# Interface changes in a nanobody designed against a Frondihabitans immunity protein

The starting design is a 122-residue nanobody (VHH) modelled across helices, a short strand and the C-terminal loop of its target, immunity protein 8 of a polymorphic toxin system from an unclassified Frondihabitans. All structures and outcomes here reflect a prediction model's view of the interface, and none is a laboratory measurement.

Target, possibly one domain of the protein: MTSQWTVQRFFDEIVPSAVLPAIATLLTPSERASVRIRIVDWEGADVSGETPIGENELMLEVTVLGEACGQYLFAPESVEEFERRFYNGLQDFISESTFGWGQLRGPVLPLSLDES

Starting nanobody: QVQLQESGGGSVQPGGSLTLSCAASGYKGFLLAIGWFRQAPGKENEGVAAIEVVDGGTTYADSVKGRFTISRDNAKDTVYLRMNSLKPEDTAIYYCASINVKVGPEDENIYWGQGTQVTVSS

Numbering is sequential along each chain, without an antibody scheme. Residues belong to the binder unless identified as the target's.

In CDR1, Phe30 rests on target Phe11 and Val15, and Leu32 on target Leu20, Ile23 and Arg32. In CDR2, Glu52 forms a salt bridge with target Arg32, while Val54 covers target Pro21 and Ala24. In CDR3, Lys102 pairs backbone to backbone with target Val35 and Ile37, flanked by the hydrophobic Val101 and Val103. Ile99 and framework Phe37 meet target Pro110. This design is the first lead.

## Trial 1

L31F/L32G/N109D comes out far behind in the prediction. No reliable binding mode emerges. Glycine removes the Leu32 side chain from its largely hydrophobic site, and in CDR3, Asp109 lacks the amide with which asparagine can donate a hydrogen bond to the target Val35 backbone. Either could matter, as could enlarging the peripheral Leu31.

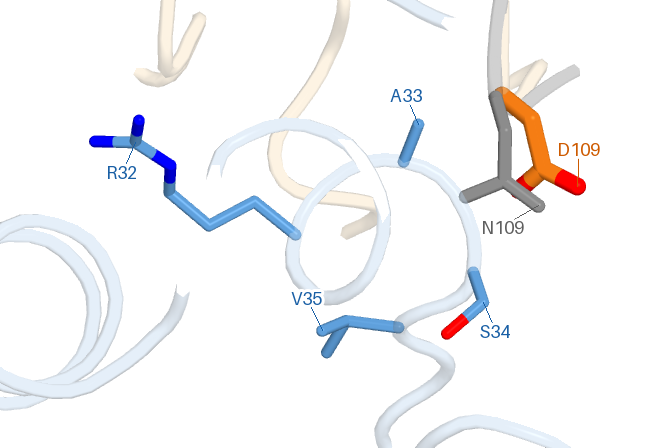
N109D laid onto the earlier pose near target Ala33, Ser34 and Val35, with the old side chain gray, the new one orange and target residues blue. Dashes in these pictures mark polar contacts in a single prediction; the description keeps to bonds found in a majority of the models.

## Trial 2

L32T/E52D/K102R is predicted to bind worse than the current lead. The shorter, more polar Thr32 keeps none of leucine's stable contacts. Asp52 preserves the salt bridge to target Arg32, and Arg102 preserves the backbone pairing but brings positive charge close to target Arg36. The binder shifts, and lost packing and repulsion are both plausible costs.

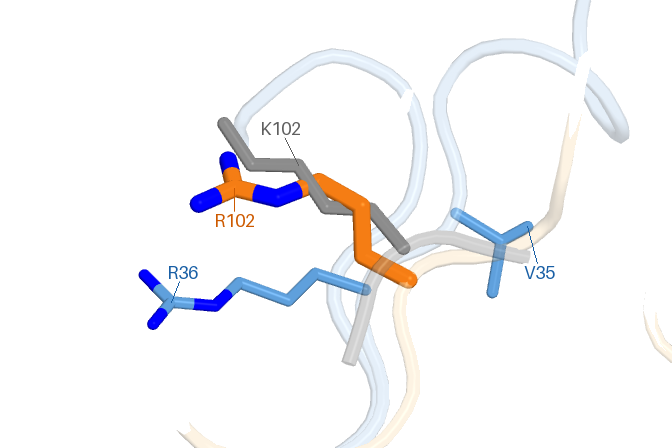
K102R beside target Val35 and Arg36.

## Trial 3

The calculation strongly disfavors G29D/L32Q/N109Y and cannot place the binder with confidence. Asp29 introduces charge where CDR1 grazes target Pro16 and Leu20, Gln32 makes a hydrophobic contact polar, and Tyr109 puts a ring where asparagine bonded to the target backbone. Their effects cannot be separated.

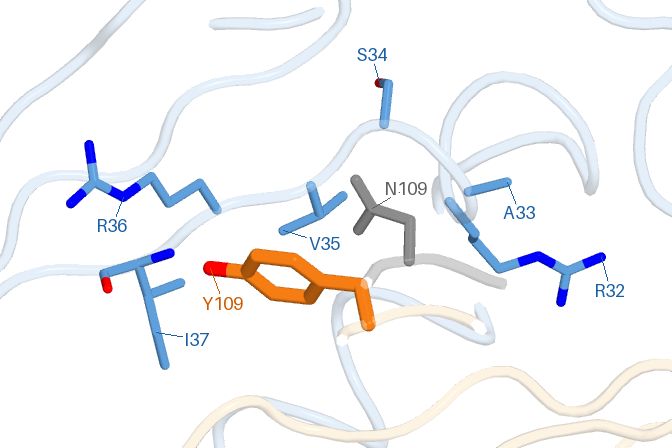
N109Y laid onto the earlier pose beside target residues Arg32 through Ile37.

## Trial 4

For G29P/V101I/I110L, the predicted effect is negative. Ile101 keeps valine's contacts with target Leu20, Val35 and Ile37 and adds target Ile23, but Leu32 loses that same residue as the binder moves. Pro29, like glycine, only brushes the target, and Leu110 in CDR3 gives up a marginal contact with target Leu113. The larger Ile101 may displace neighboring contacts.

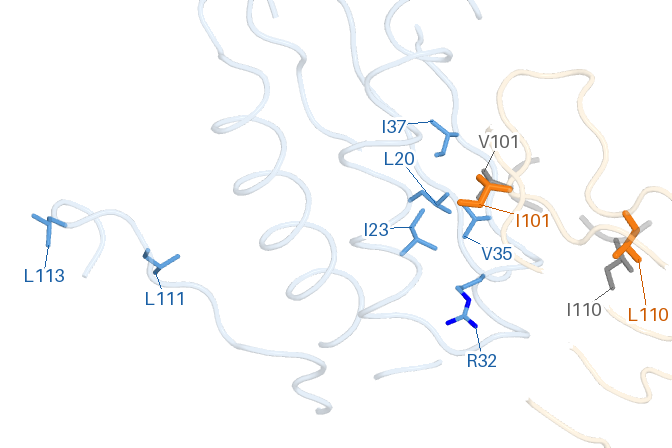
V101I and I110L with target Leu20, Ile23, Val35, Ile37 and Leu113.

## Trial 5

V54Y/I99V/I110R is predicted to bind much worse, and its placement is uncertain. Tyrosine may be too large for the spot Val54 occupies against target Pro21 and Ala24. Val99 shortens a side chain that reached target Ala33 and Pro110, while Arg110 adds charge near target Leu113.

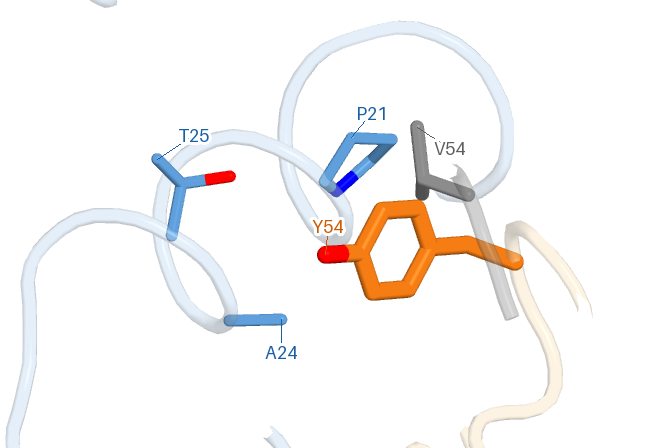
V54Y near target Pro21, Ala24 and Thr25.

## Trial 6

L32W/K102H/V103I falls far behind the current lead in the prediction. No dependable complex forms. Trp32 may crowd the helical surface that leucine fits. His102 replaces a flexible chain lying along target Arg36, and Ile103 adds bulk against target Phe11 and Ile37.

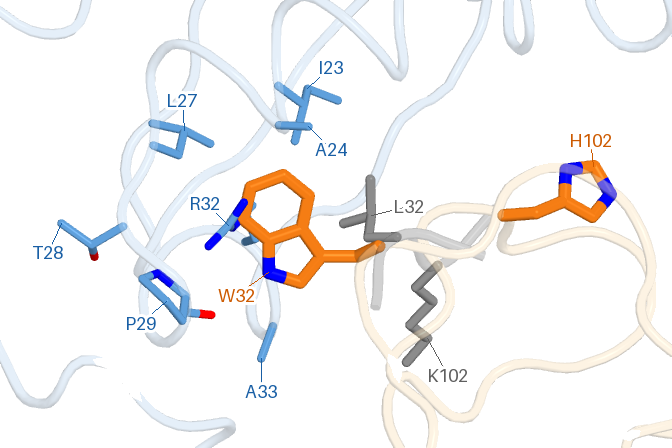
L32W and K102H laid onto the earlier pose, with target Ile23, Ala24, Leu27 and Arg32.

## Trial 7

The predicted effect of G35F/T59Y/K102Q is strongly negative, with no well-defined docking. Gly35 in CDR1 had no stable target contact, so a ring there might disturb the nanobody itself. In CDR2, Tyr59 enlarges a residue that skimmed target Leu109. Gln102 could in principle keep the backbone pairing, and the contacts do not identify a cause.

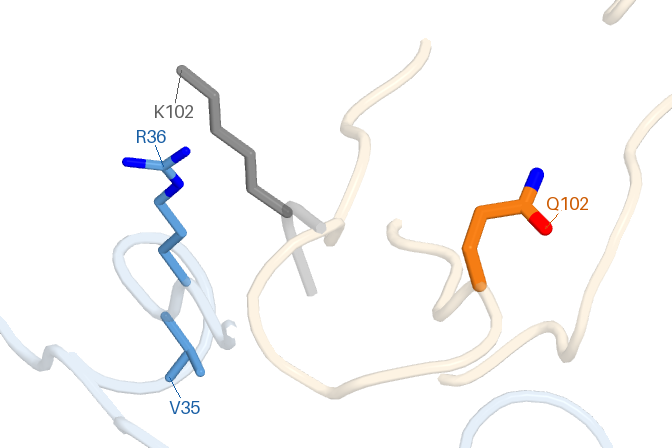
K102Q laid onto the earlier pose beside target Val35 and Arg36.

## Trial 8

G29A/A50P/E106Q comes out ahead in the prediction. Alanine's methyl group turns a glancing CDR1 contact into packing against target Pro16. In CDR3, Gln106 makes a backbone hydrogen bond to target Arg36, where glutamate had no lasting contact. Pro50 in CDR2 loses a faint touch on target Pro110.

As the binder shifts, Tyr27 bonds to target Asp12 and the Gly104 backbone to target Arg36. These gains may outweigh lost packing at Leu32, Val103 and Asn109 and the approach of Lys102 to target Arg36. All three changes enter the current lead.

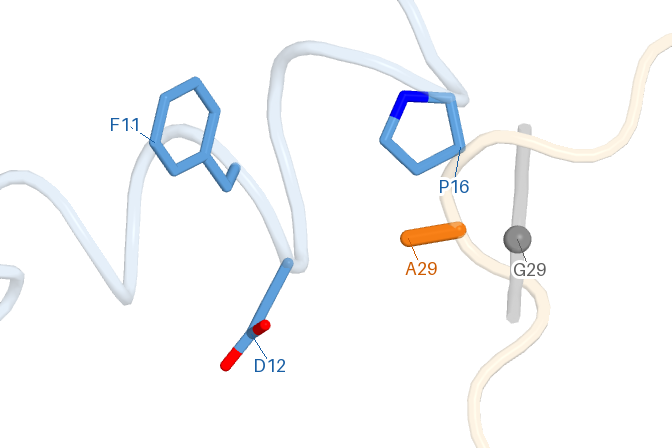
G29A beside target Phe11, Asp12 and Pro16.

## Trial 9

A29L/V101P/K102Y is disfavored by the calculation. The binder adopts a different orientation, in which Leu29 loses target Pro16, Pro101 leaves valine's hydrophobic site for target Phe11, and Tyr102 trades the backbone pairing for a hydrogen bond to target Gln8. Proline restricts the backbone and may be incompatible with the original strand pairing.

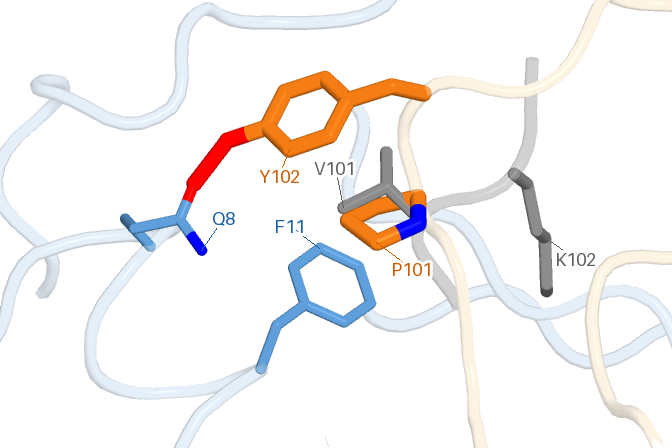
K102Y and V101P near target Gln8 and Phe11, with the old binder laid onto the new pose.

## Trial 10

With V101A/D107N/N109G, predicted binding is much worse. The model settles on no clear arrangement. Ala101 offers less surface to target Leu20, Val35 and Ile37, Asn107 cannot keep aspartate's salt bridge to target Arg36, and Gly109 removes a light contact with target Ala33. Together they probably weaken the hold of CDR3.

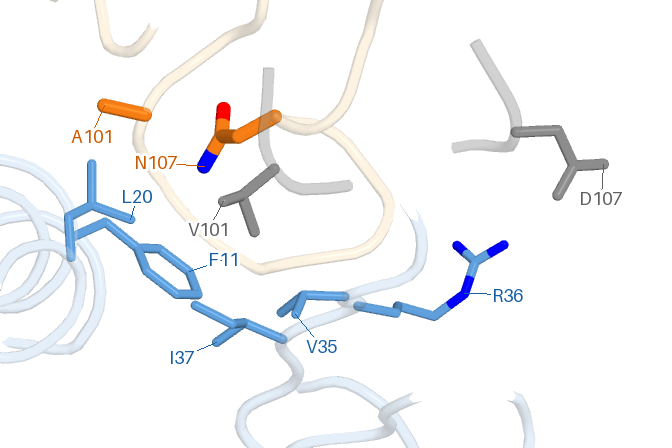
V101A and D107N laid onto the earlier pose, with target Leu20, Val35, Arg36 and Ile37.

## Trial 11

F30L/G104L/N109S is heavily disfavored by the calculation and yields no trustworthy complex. Leu30 removes the ring that lay against target Phe11 and Val15. Leu104 adds a side chain where glycine's backbone bonded to target Arg36 and Ile37, possibly obstructing that close approach. Ser109 alters only a marginal contact.

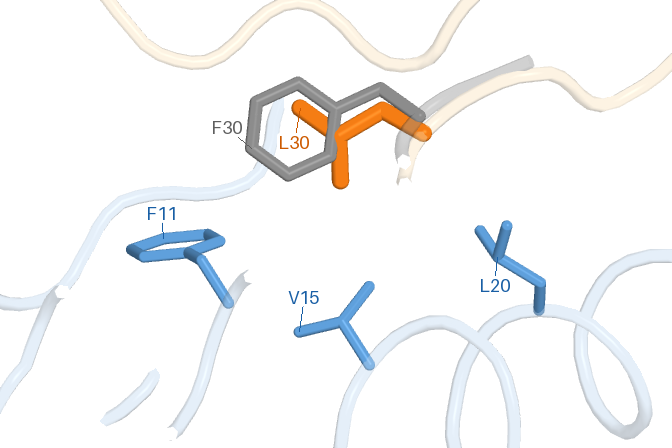
F30L near target Phe11, Val15 and Leu20.

## Trial 12

K28T/A29G/V103Y comes out far behind in the prediction. Its position on the target is unresolved. Gly29 gives up the methyl group against target Pro16, and Tyr103 places a large ring where valine met target Phe11. Lys28 in CDR1 had no persistent contact to lose.

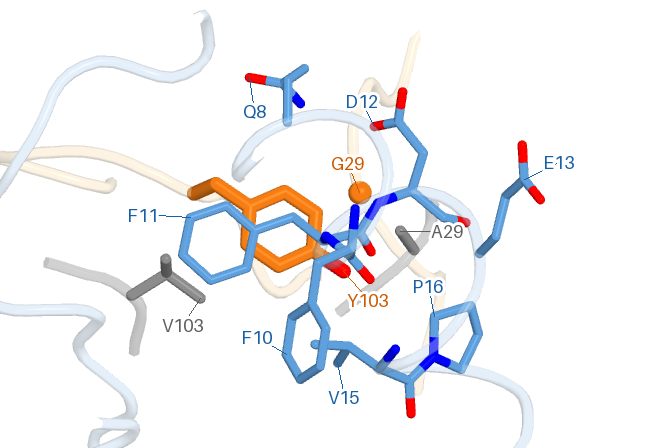
V103Y and A29G laid onto the earlier pose near target Phe11, Asp12, Val15 and Pro16.

## Trial 13

A29P/P50A/I99E is predicted to bind much better than the current lead. Ile99 had drifted out of stable contact, whereas Glu99 lies against target Arg32 and Leu111 and forms a salt bridge with the arginine. Pro29 keeps target Pro16 and adds target Asp12, and the restored Ala50 lightly touches target Leu111 and Leu113.

The binder moves, bringing Tyr27 to target Gln8, Phe37 to target Leu113 and Glu52 to target Pro110, although Gly104 loses its pairing with target Ile37. The salt bridge is an attractive explanation, but it is not tested alone, and Pro29 also appeared in the disfavored trial 4. This variant becomes the current lead.

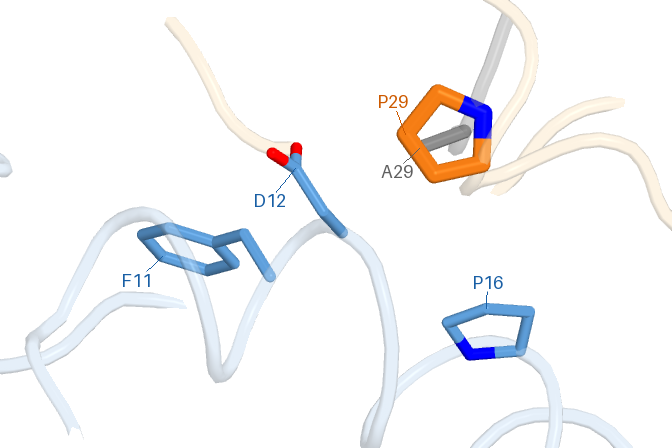
A29P beside target Phe11, Asp12 and Pro16.

## Trial 14

For Y27N/T59W/V103Y, the predicted effect is large and negative. The shorter Asn27 loses tyrosine's hydrogen bonds to target Gln8 and Asp12, and Pro29 leaves target Pro16. Trp59 still meets target Ser112 but loses threonine's bond to the target Pro110 backbone. Tyr103 keeps valine's partners and adds target Arg38 and a backbone bond to target Arg36, apparently without compensating.

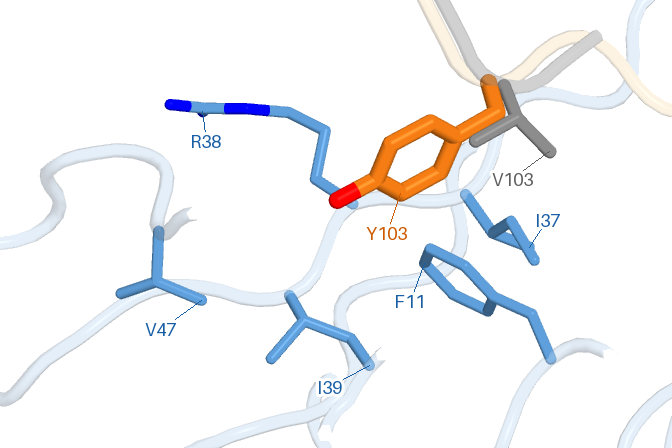
V103Y with target Phe11, Ile37 and Arg38.

## Trial 15

The calculation strongly disfavors L32G/A33F/V103I and finds no convincing placement. Gly32 strips away packing against target Leu20 and Arg32. Next to it in CDR1, Phe33 adds bulk near target Arg32 and Leu111, possibly crowding the salt bridges. Ile103 again enlarges the contact with target Phe11 and Ile37.

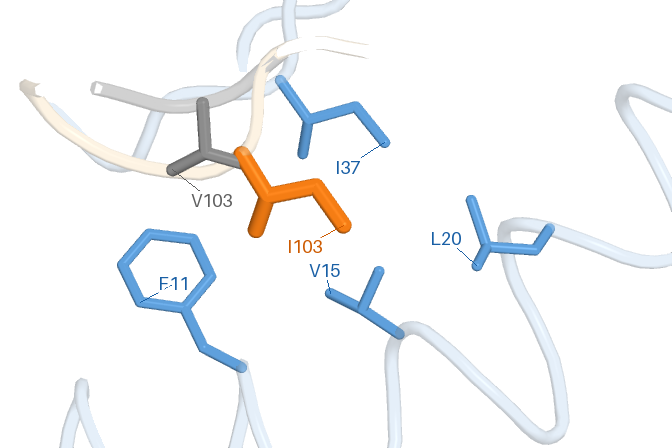
V103I among target Phe11, Val15, Leu20 and Ile37.

## Trial 16

Y27E/F30L/P105G is predicted to bind far worse. Glu27 loses both of tyrosine's partners and may be repelled by target Asp12, and Pro29 again leaves target Pro16. Leu30 keeps phenylalanine's contacts and adds target Leu20 and Ile37, so simple loss of packing there is an unlikely cause. Gly105, like proline, only grazes target Arg36 but may loosen CDR3.

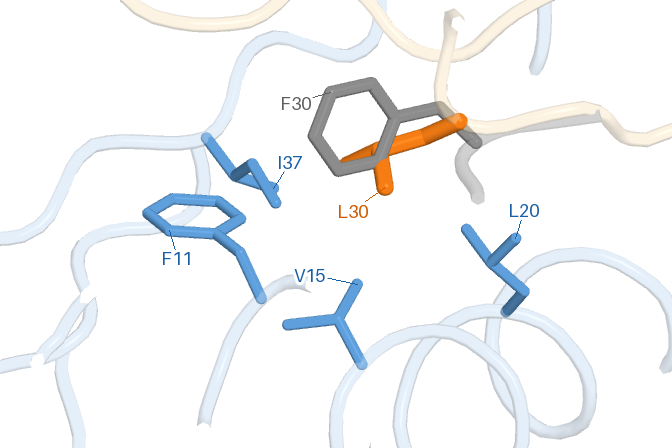
F30L among target Phe11, Val15, Leu20 and Ile37.

## Trial 17

L31Y/T58S/G104Y trails the current lead by a wide margin in the prediction. Tyr104 loses glycine's backbone bond to target Arg36 and merely brushes target Gln8. Tyr31 stays peripheral, and Ser58 in CDR2 drops a faint contact with target Pro110. The binder shifts and loses the Tyr27 hydrogen bonds, perhaps to accommodate the ring at position 104.

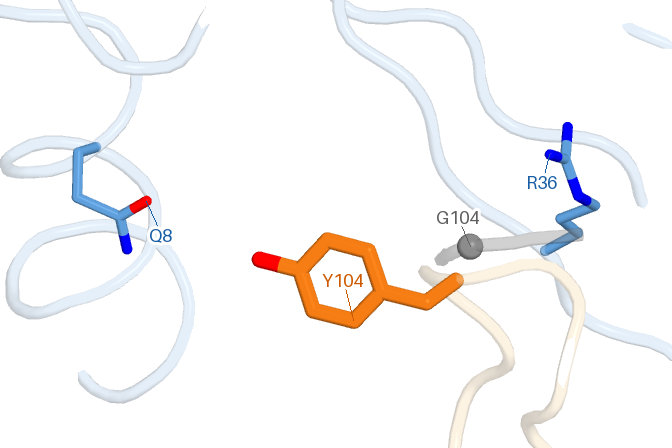
G104Y near target Gln8 and Arg36.

## Trial 18

The predicted effect of Y27D/L32F/V103P is strongly negative. No binding geometry is reliable. Asp27 puts a short acid where tyrosine bonded to target Gln8 and Asp12, and Phe32 may fit poorly between target Leu20 and Arg32. Pro103 replaces valine against target Phe11 and Ile37 and could distort the adjacent strand pairing.

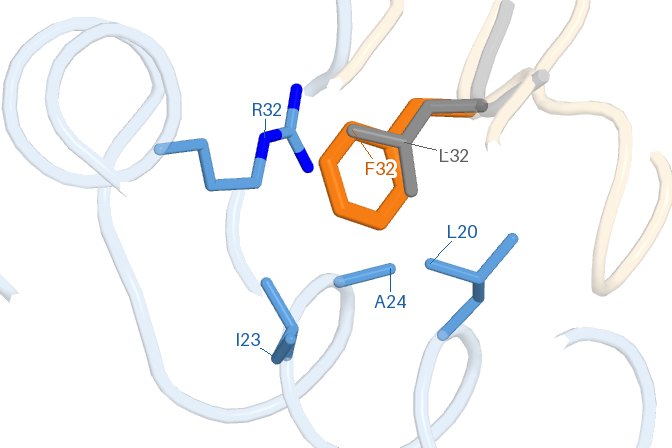
L32F near target Leu20, Ile23, Ala24 and Arg32.

## Trial 19

L31R/T59N/P105L comes out far behind in the prediction. Arg31 and Leu105 remain as marginal as the residues they replace, but Asn59 loses threonine's contacts with target Pro110 and Ser112. Glu52 also loses packing against target Pro110, and Glu99 against target Arg32. New CDR3 backbone bonds apparently do not offset the looser hold on the C-terminal loop.

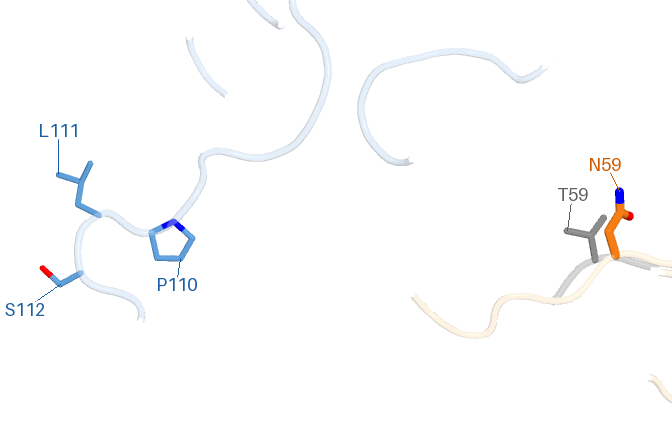
T59N beside target Pro110, Leu111 and Ser112.

## What the predictions favor against this target

The best design is that of trial 13, which carries G29P/I99E/E106Q relative to the start. It is predicted to bind much better than the starting nanobody, with a confidently modelled interface.

Final nanobody: QVQLQESGGGSVQPGGSLTLSCAASGYKPFLLAIGWFRQAPGKENEGVAAIEVVDGGTTYADSVKGRFTISRDNAKDTVYLRMNSLKPEDTAIYYCASENVKVGPQDENIYWGQGTQVTVSS

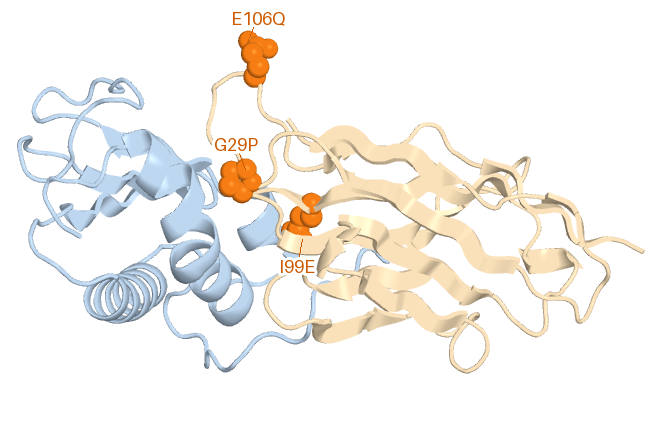
The whole final complex, with the target pale blue, the binder pale orange and side chains that differ from the start as orange spheres.

Because changes came in groups, preferences at single positions are inferences. The predictions favor a hydrophobic center of Phe30, Leu32, Val101 and Val103 over target Phe11, Val15, Leu20, Ile23 and Ile37. Beside it, the Lys102 backbone pairs with target Val35 and Ile37, and a glycine at 104 bonds to target Arg36.

Around this center, they favor acidic side chains at 52 and 99 for target Arg32, and a compact proline or alanine at 29 against target Pro16. At the edges, Tyr27 supplies hydrogen bonds to target Gln8 and Asp12, while Thr59 bonds to the C-terminal loop and Phe37 rests against it.

The predictions argue against resizing Leu32 or making it polar, shortening Tyr27, replacing Thr59, adding bulk at 104 and placing proline beside the paired backbone. Larger side chains at 101 and 103 can add contacts, but no variant carrying them is favored.